# Designing a minibinder for a MaoC-like protein

The target is the MaoC-like domain-containing protein from Aneurinibacillus.

Target sequence: MQVGTELPPLEKPPITRMQLIKFAGASGDFNPIHTVESVAQEAALGGVIAHGMLIMGFAGQALATWVPRASIKKFGVRFSAITRPGDQITVRGQLTAKEETDEGTFIKIKLQAVDQKGEVKVKGMCEALLPRA

Starting binder: SRLVARQLRIAGRLFMDLLREFEPESARNIVRASIRKYLRRYPPGSREARRLRRLLRFLERVARRAERRVRAGRPIDFDAVYDEVMAFVERLIR

This is the structural model for those sequences.
Amino acid sequence: MQVGTELPPLEKPPITRMQLIKFAGASGDFNPIHTVESVAQEAALGGVIAHGMLIMGFAGQALATWVPRASIKKFGVRFSAITRPGDQITVRGQLTAKEETDEGTFIKIKLQAVDQKGEVKVKGMCEALLPRA
Amino acid sequence: SRLVARQLRIAGRLFMDLLREFEPESARNIVRASIRKYLRRYPPGSREARRLRRLLRFLERVARRAERRVRAGRPIDFDAVYDEVMAFVERLIR
């Protein structure tokens, strides 16, 4: 695997309102803009919006398919845009650095969560130290 | 009116909710879209429209300040920003 390699994307099914309700319970984030349609409409959001942490979870899930969790040294994400019920998220990643060191193979990965229209919802990065072969 | 006062409070609280989850620029953009939707209800020269536009300009300044702080590697003081935002909202309502 060489710098510039695109990692296998994680494709999620369309987000549902039930998924947001379940995530509110699991996360403890009960802000009603995520689950109560009237509150989201009153805030002129056009409807409930997904928790940012849900989309971060998709990014983390994809990352776990690319590298061993124990090898991850840094993982950071930035939330760029609202995700809504019906949006279909794909997490894409690309190897941006690779360096052999005394401690193993150091790599950097750039990742994005994008919707069905190509709008970027999350941008992130990962640094990992893989054991020497 | 009672409606615009409620909208101003909602927009202020929404901005703070978003600022905790999103980059300041994203929080600004989302709340701008929300305020623009509120503005559609009012004539352009109305008192309500002027108050909403004043809030939007204020929140844009707050977001830019927060963005500079984040770029400098400093944490956002969310409690201080919340107090500042909601104090401004209440001044607009009076």

All structures and binding outcomes here come from computed models of the complex, not from measurements.

## Mutant 1

What does R28K/A33R do to the starting binder?

Prediction: Modelled affinity rises, and both edits are kept. Neither helix 2 position has a steady target contact before or after, so the effect may be indirect. Nearby, binder F22 and S26 gain packing against target S80, and binder E23 replaces S26 in hydrogen bonding to the target F79 backbone.

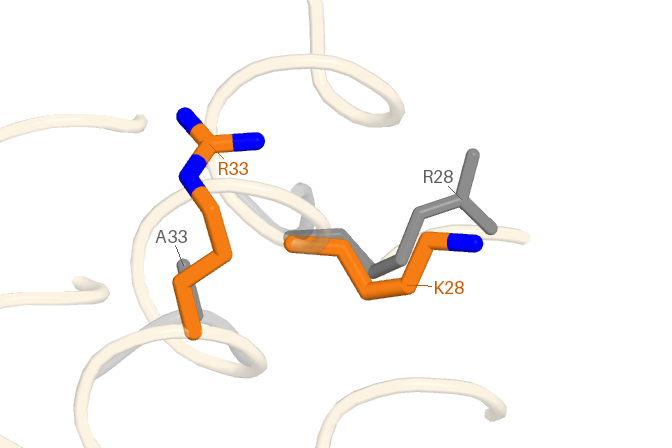
R28K/A33R, with old side chains gray and new ones orange; target residues, blue in other close-ups, are too distant to appear. Only one of the repeated predictions is pictured each time, with dashes for its possible hydrogen bonds; a bond that most other predictions lack is treated as absent in the text.

## Mutant 2

How does I30T/K37T/I93V compare with the best design so far?

Prediction: Computed affinity is about unchanged, and the edits are dropped. In helix 2, T30 only grazes target L45 and I82, while T37 still meets target A44 but loses lysine's hydrogen bond to its backbone. Binder position 93 lies outside the interface.

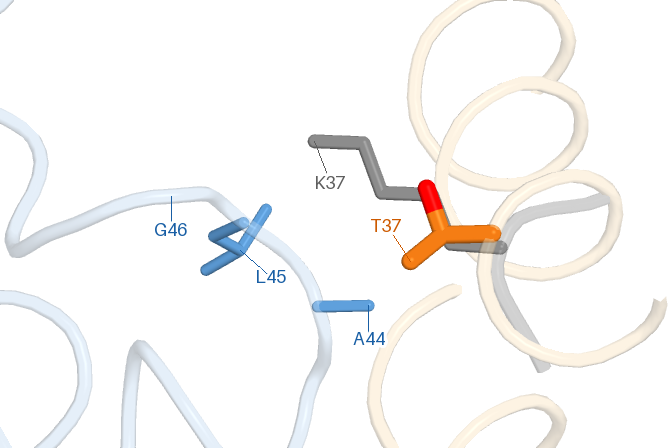
K37T beside target A44, L45 and G46.

## Mutant 3

What follows from S26T/Y38R/F78P?

Prediction: Modelled affinity falls sharply. The contacts explain little: binder R38 retains tyrosine's partners, and T26 shifts a hydrogen bond from the backbone of target S80 to that of F79. Proline may disrupt binder helix 4, away from the target, but its effect is not isolated.

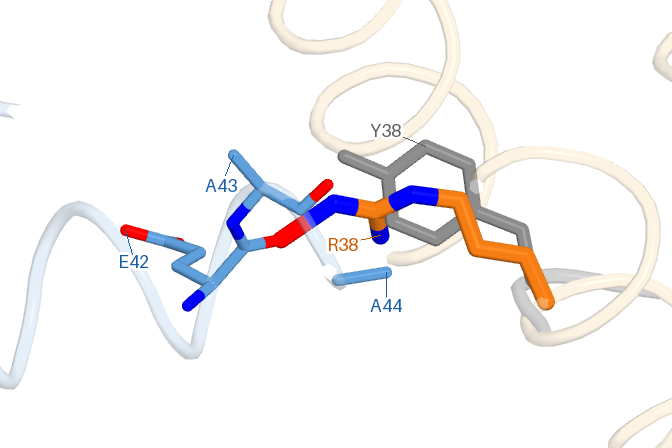
Y38R beside target E42, A43 and A44.

## Mutant 4

How does A5N/S26V/I30T fare?

Prediction: The edits are expected to stabilize the complex and are carried forward. In helix 2, V26 trades serine's hydrogen bond for added packing against target I82, a plausible match for a nonpolar side chain. Binder T30 still meets target I82 and N5 has no steady contact, though credit cannot be assigned to one edit.

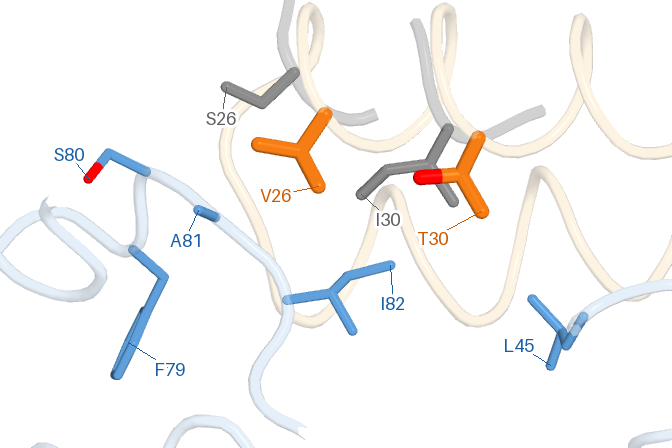
S26V/I30T near target L45, F79, S80, A81 and I82.

## Mutant 5

What happens with D17N/F22L/K37F?

Prediction: Computed affinity drops steeply. In helix 1, N17 preserves the hydrogen bond to target N31, but L22 reaches only target F79, whereas phenylalanine also covers G52, A81 and I82. Binder F37 loses the hydrogen bond to target A44. Leucine may be too small to replace the ring.

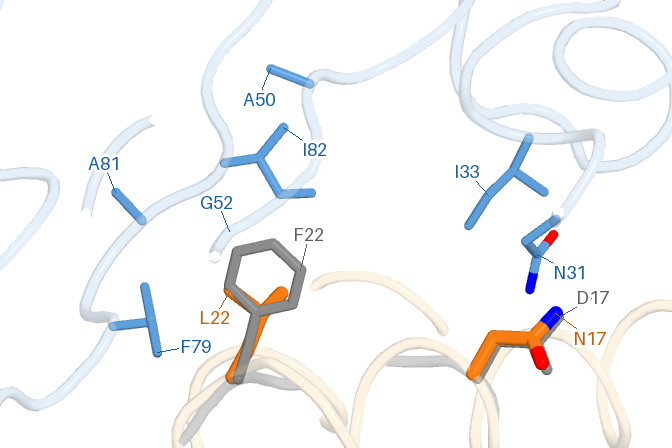
D17N/F22L near target N31, G52, F79, A81 and I82.

## Mutant 6

What is the effect of I10F alone?

Prediction: It is expected to destabilize the complex greatly. The helix 1 ring adds target V39 to its contacts with E42 and A43, but binder L14 leaves target L45, and binder S34 loses both hydrogen bonds to the target backbone. The extra bulk probably displaces neighboring contacts.

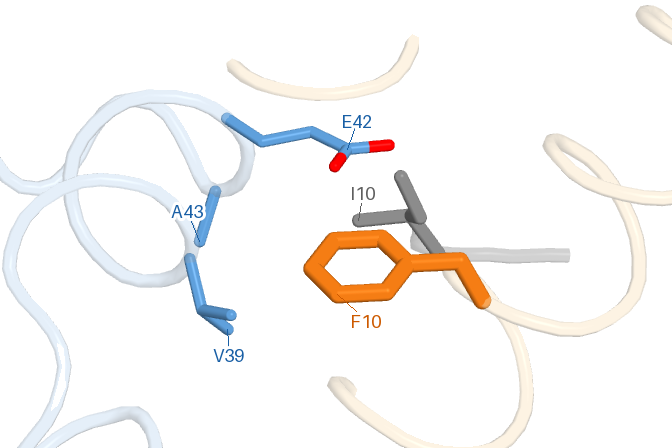
I10F beside target V39, E42 and A43.

## Mutant 7

Where does V26A/S34I/V70E lead?

Prediction: Modelled affinity falls far below that of the best design so far. In helix 2, the smaller A26 loses target I82, and the I34 side chain cannot hydrogen bond to the backbone of target A43 and A44. These losses appear to outweigh a new salt bridge from E70, in helix 3, to target R78.

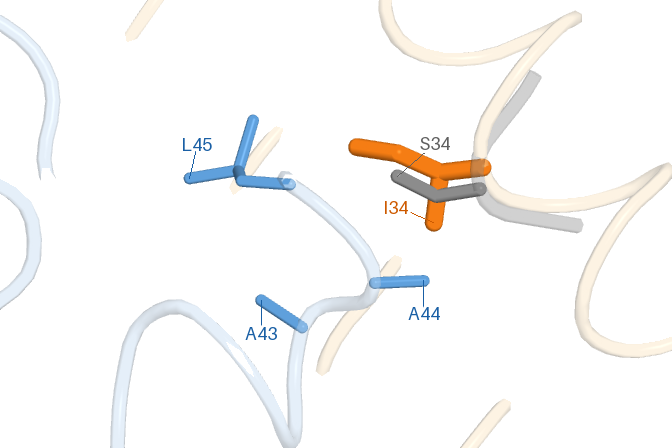
S34I beside target A43, A44 and L45.

## Mutant 8

How does the complex respond to F22W/S34P?

Prediction: Strong destabilization is expected. Binder W22 keeps most of phenylalanine's packing and hydrogen bonds to the target A81 backbone. Binder P34 loses serine's bonds to target A43 and A44 and may distort helix 2, making it the likelier cause.

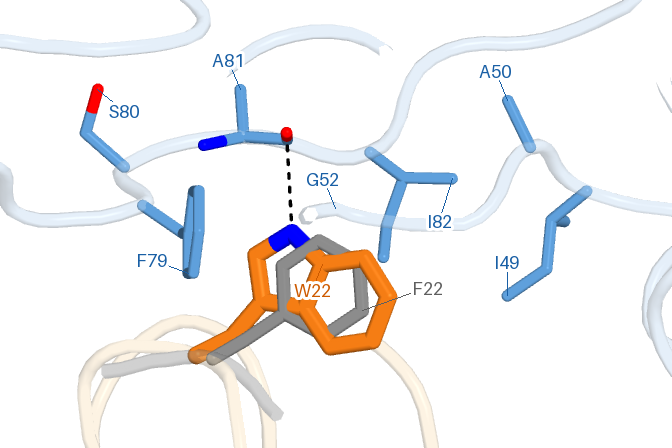
F22W near target G52, F79, A81 and I82.

## Mutant 9

What comes of R6I/L18M/F22H?

Prediction: Computed affinity falls sharply, and the binder cannot be placed reliably, so its new contacts are unknown. Within helix 1, R6I removes the charge that pairs with target E42, and F22H puts a more polar ring where phenylalanine meets target F79 and I82. Either could matter, as could replacing the lightly engaged L18.

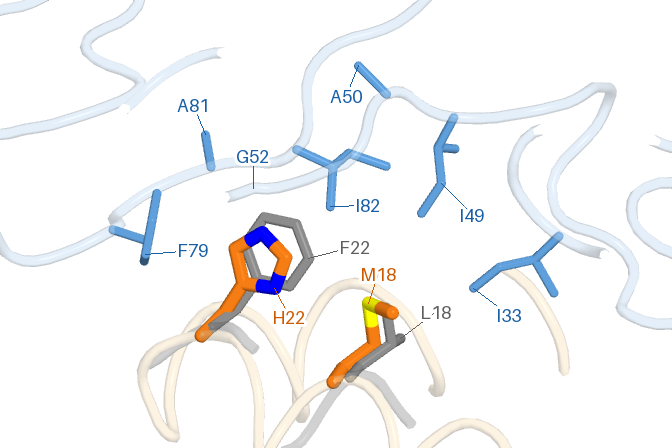
L18M/F22H with target I33, I49, G52, F79 and I82.

## Mutant 10

What about E21R/E23P/S34N?

Prediction: Modelled affinity is far lower, with no dependable bound arrangement. All three original binder residues form hydrogen bonds: E21 with target H34 and G52, E23 with target F79, and S34 with target A43 and A44. Disturbing these, or stiffening the loop with proline, may be responsible.

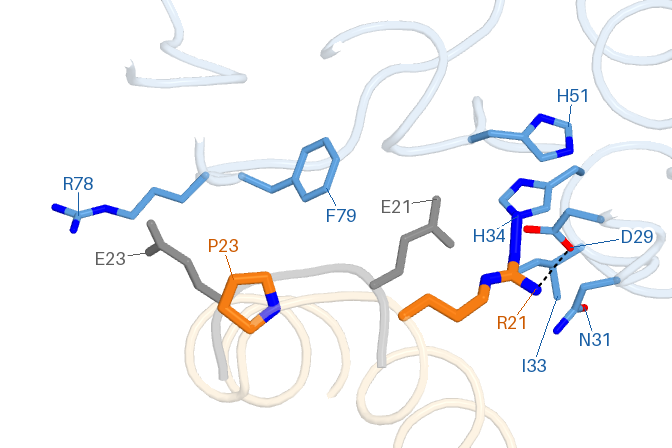
E21R/E23P with target D29, H34, H51, R78 and F79.

## Mutant 11

How does T30L/K37F affect binding?

Prediction: Expected affinity falls. In helix 2, L30 adds packing against target L45, but binder V26 loses target I82. Binder F37 and S34 both lose hydrogen bonds to target A44, suggesting that added nonpolar bulk poorly replaces polar contacts with this backbone.

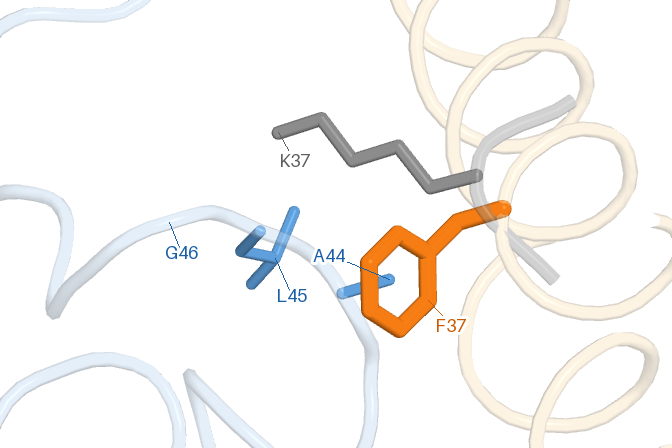
K37F beside target A44, L45 and G46.

## Mutant 12

What does Y38M do by itself?

Prediction: It destabilizes the modelled complex. Methionine in helix 2 still lies against target A43 and A44 but loses tyrosine's hydrogen bond to the target E42 backbone. Binder K37 also loses its bond to target A44. Packing alone seems insufficient here.

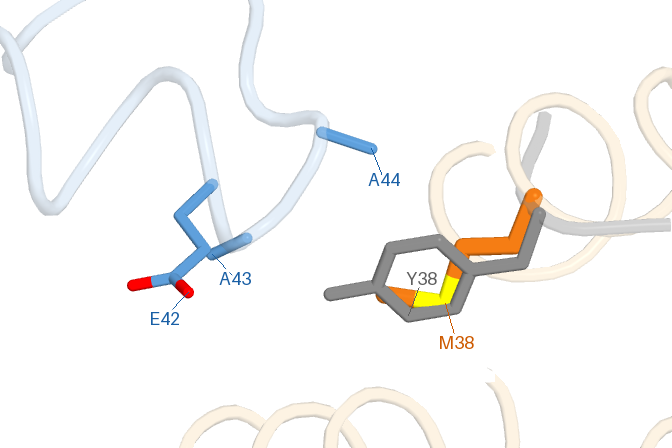
Y38M beside target E42, A43 and A44.

## Mutant 13

What results from E23G?

Prediction: Computed affinity rises, making this the best design so far. The loop residue gives up all steady contacts, including a salt bridge to target R78. Binder F22 gains target I49 while losing A81, and binder V26 gains target F79 and A81. Glycine's flexibility may let these neighbors settle more favorably.

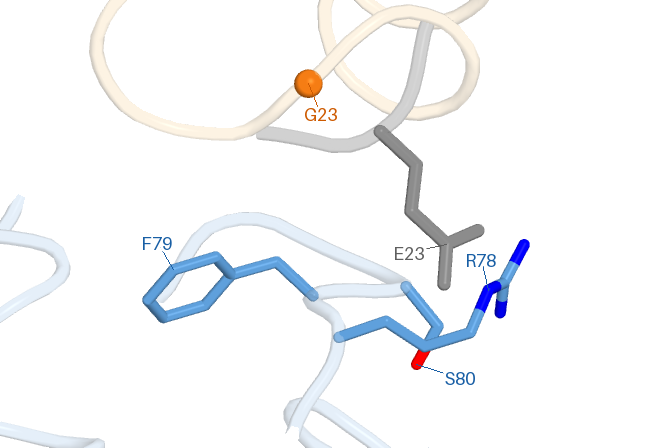
E23G near target R78, F79 and S80.

## Mutant 14

How does E21S/F22K perform?

Prediction: Modelled affinity declines. In helix 1, the short S21 loses the hydrogen bonds to target H34 and G52. Binder K22 bonds to the target A50 backbone but lacks the ring's packing against target H34 and I49. Lysine's charge may be ill suited to this largely nonpolar patch.

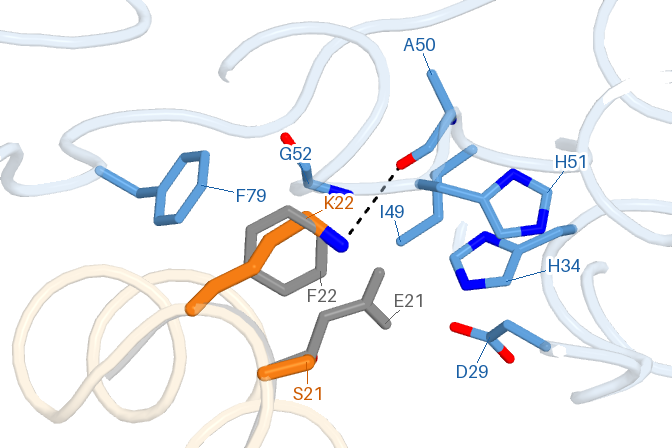
E21S/F22K near target H34, I49, A50, G52 and F79.

## Mutant 15

What changes with L18F/R33I?

Prediction: The pair is expected to destabilize the complex. F18 in helix 1 packs against target I33, L45, I49 and I82, more than leucine does, while R33I removes a glancing contact with target I82. Binder S34 loses its hold on target A44, hinting that the larger ring shifts the fit.

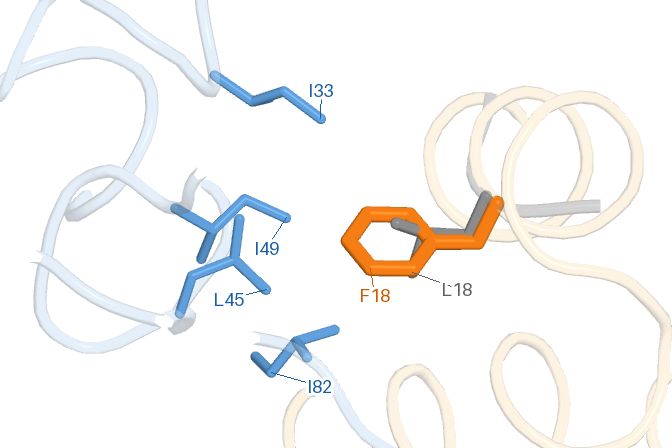
L18F among target I33, L45, I49 and I82.

## Mutant 16

What is the outcome of E25S?

Prediction: Computed affinity holds roughly steady, and the edit is not kept. This helix 2 glutamate only brushes target R78, and serine has no lasting contact, so little seems to depend on that interaction.

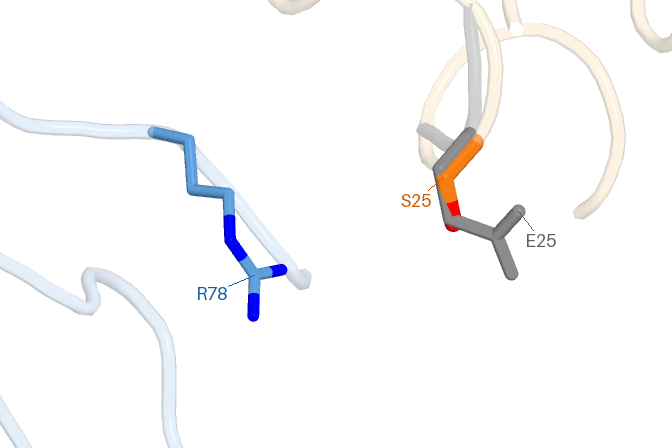
E25S near target R78.

## Mutant 17

How does L14Q/E25Q/Y38H turn out?

Prediction: Modelled affinity falls steeply. Binder Q14 adds hydrogen bonds to the backbone of target A43 and A44, and Q25 adds one to target R78. However, binder H38 loses all steady contact, and in helix 1, R6 parts from target E42 and D17 loses its bond to target N31. The new bonds apparently cannot compensate.

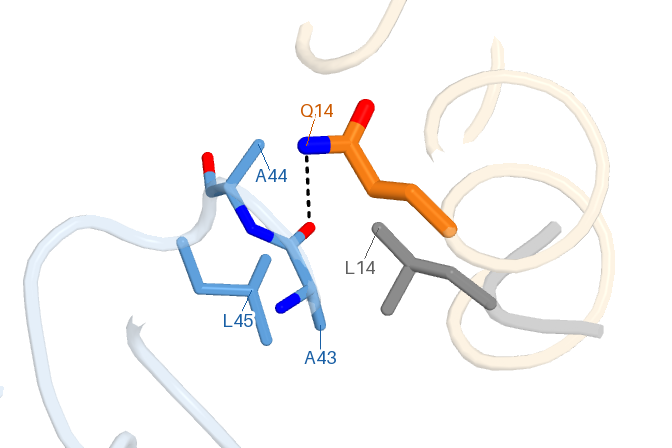
L14Q beside target A43, A44 and L45.

## What does this target want from a binder?

The best design overall is mutant 13, which carries A5N/E23G/S26V/R28K/I30T/A33R and has far higher predicted affinity than the start.

Final binder: SRLVNRQLRIAGRLFMDLLREFGPEVAKNTVRRSIRKYLRRYPPGSREARRLRRLLRFLERVARRAERRVRAGRPIDFDAVYDEVMAFVERLIR

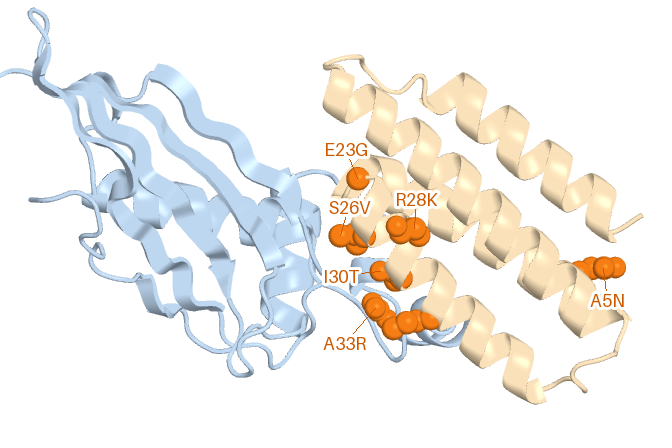
The final complex, with the target pale blue, the binder pale orange and side chains that differ from the start as orange spheres.

The predictions favor nonpolar packing around a flexible turn: binder F22 against target H34, I49, G52 and F79, glycine at binder position 23, and a compact valine at 26 against target F79, S80 and A81.

Along target E42 to L45, they favor aliphatic side chains at binder positions 10 and 14, with the hydroxyl-bearing S34 and Y38 bonding to the target backbone and K37 lying against target A44. The best design also retains polar links from binder R6 to target E42, D17 to target N31, and E21 to target H34 and G52.

The models argue against aromatic bulk at binder position 10 and perhaps 18, proline within helices, and giving up the hydrogen bonds at 34 and 38. Single edits support the preferences at 10, 23 and 38, while the others are inferred from combined edits. Extra contacts at one position do not ensure higher predicted affinity when neighboring contacts are lost.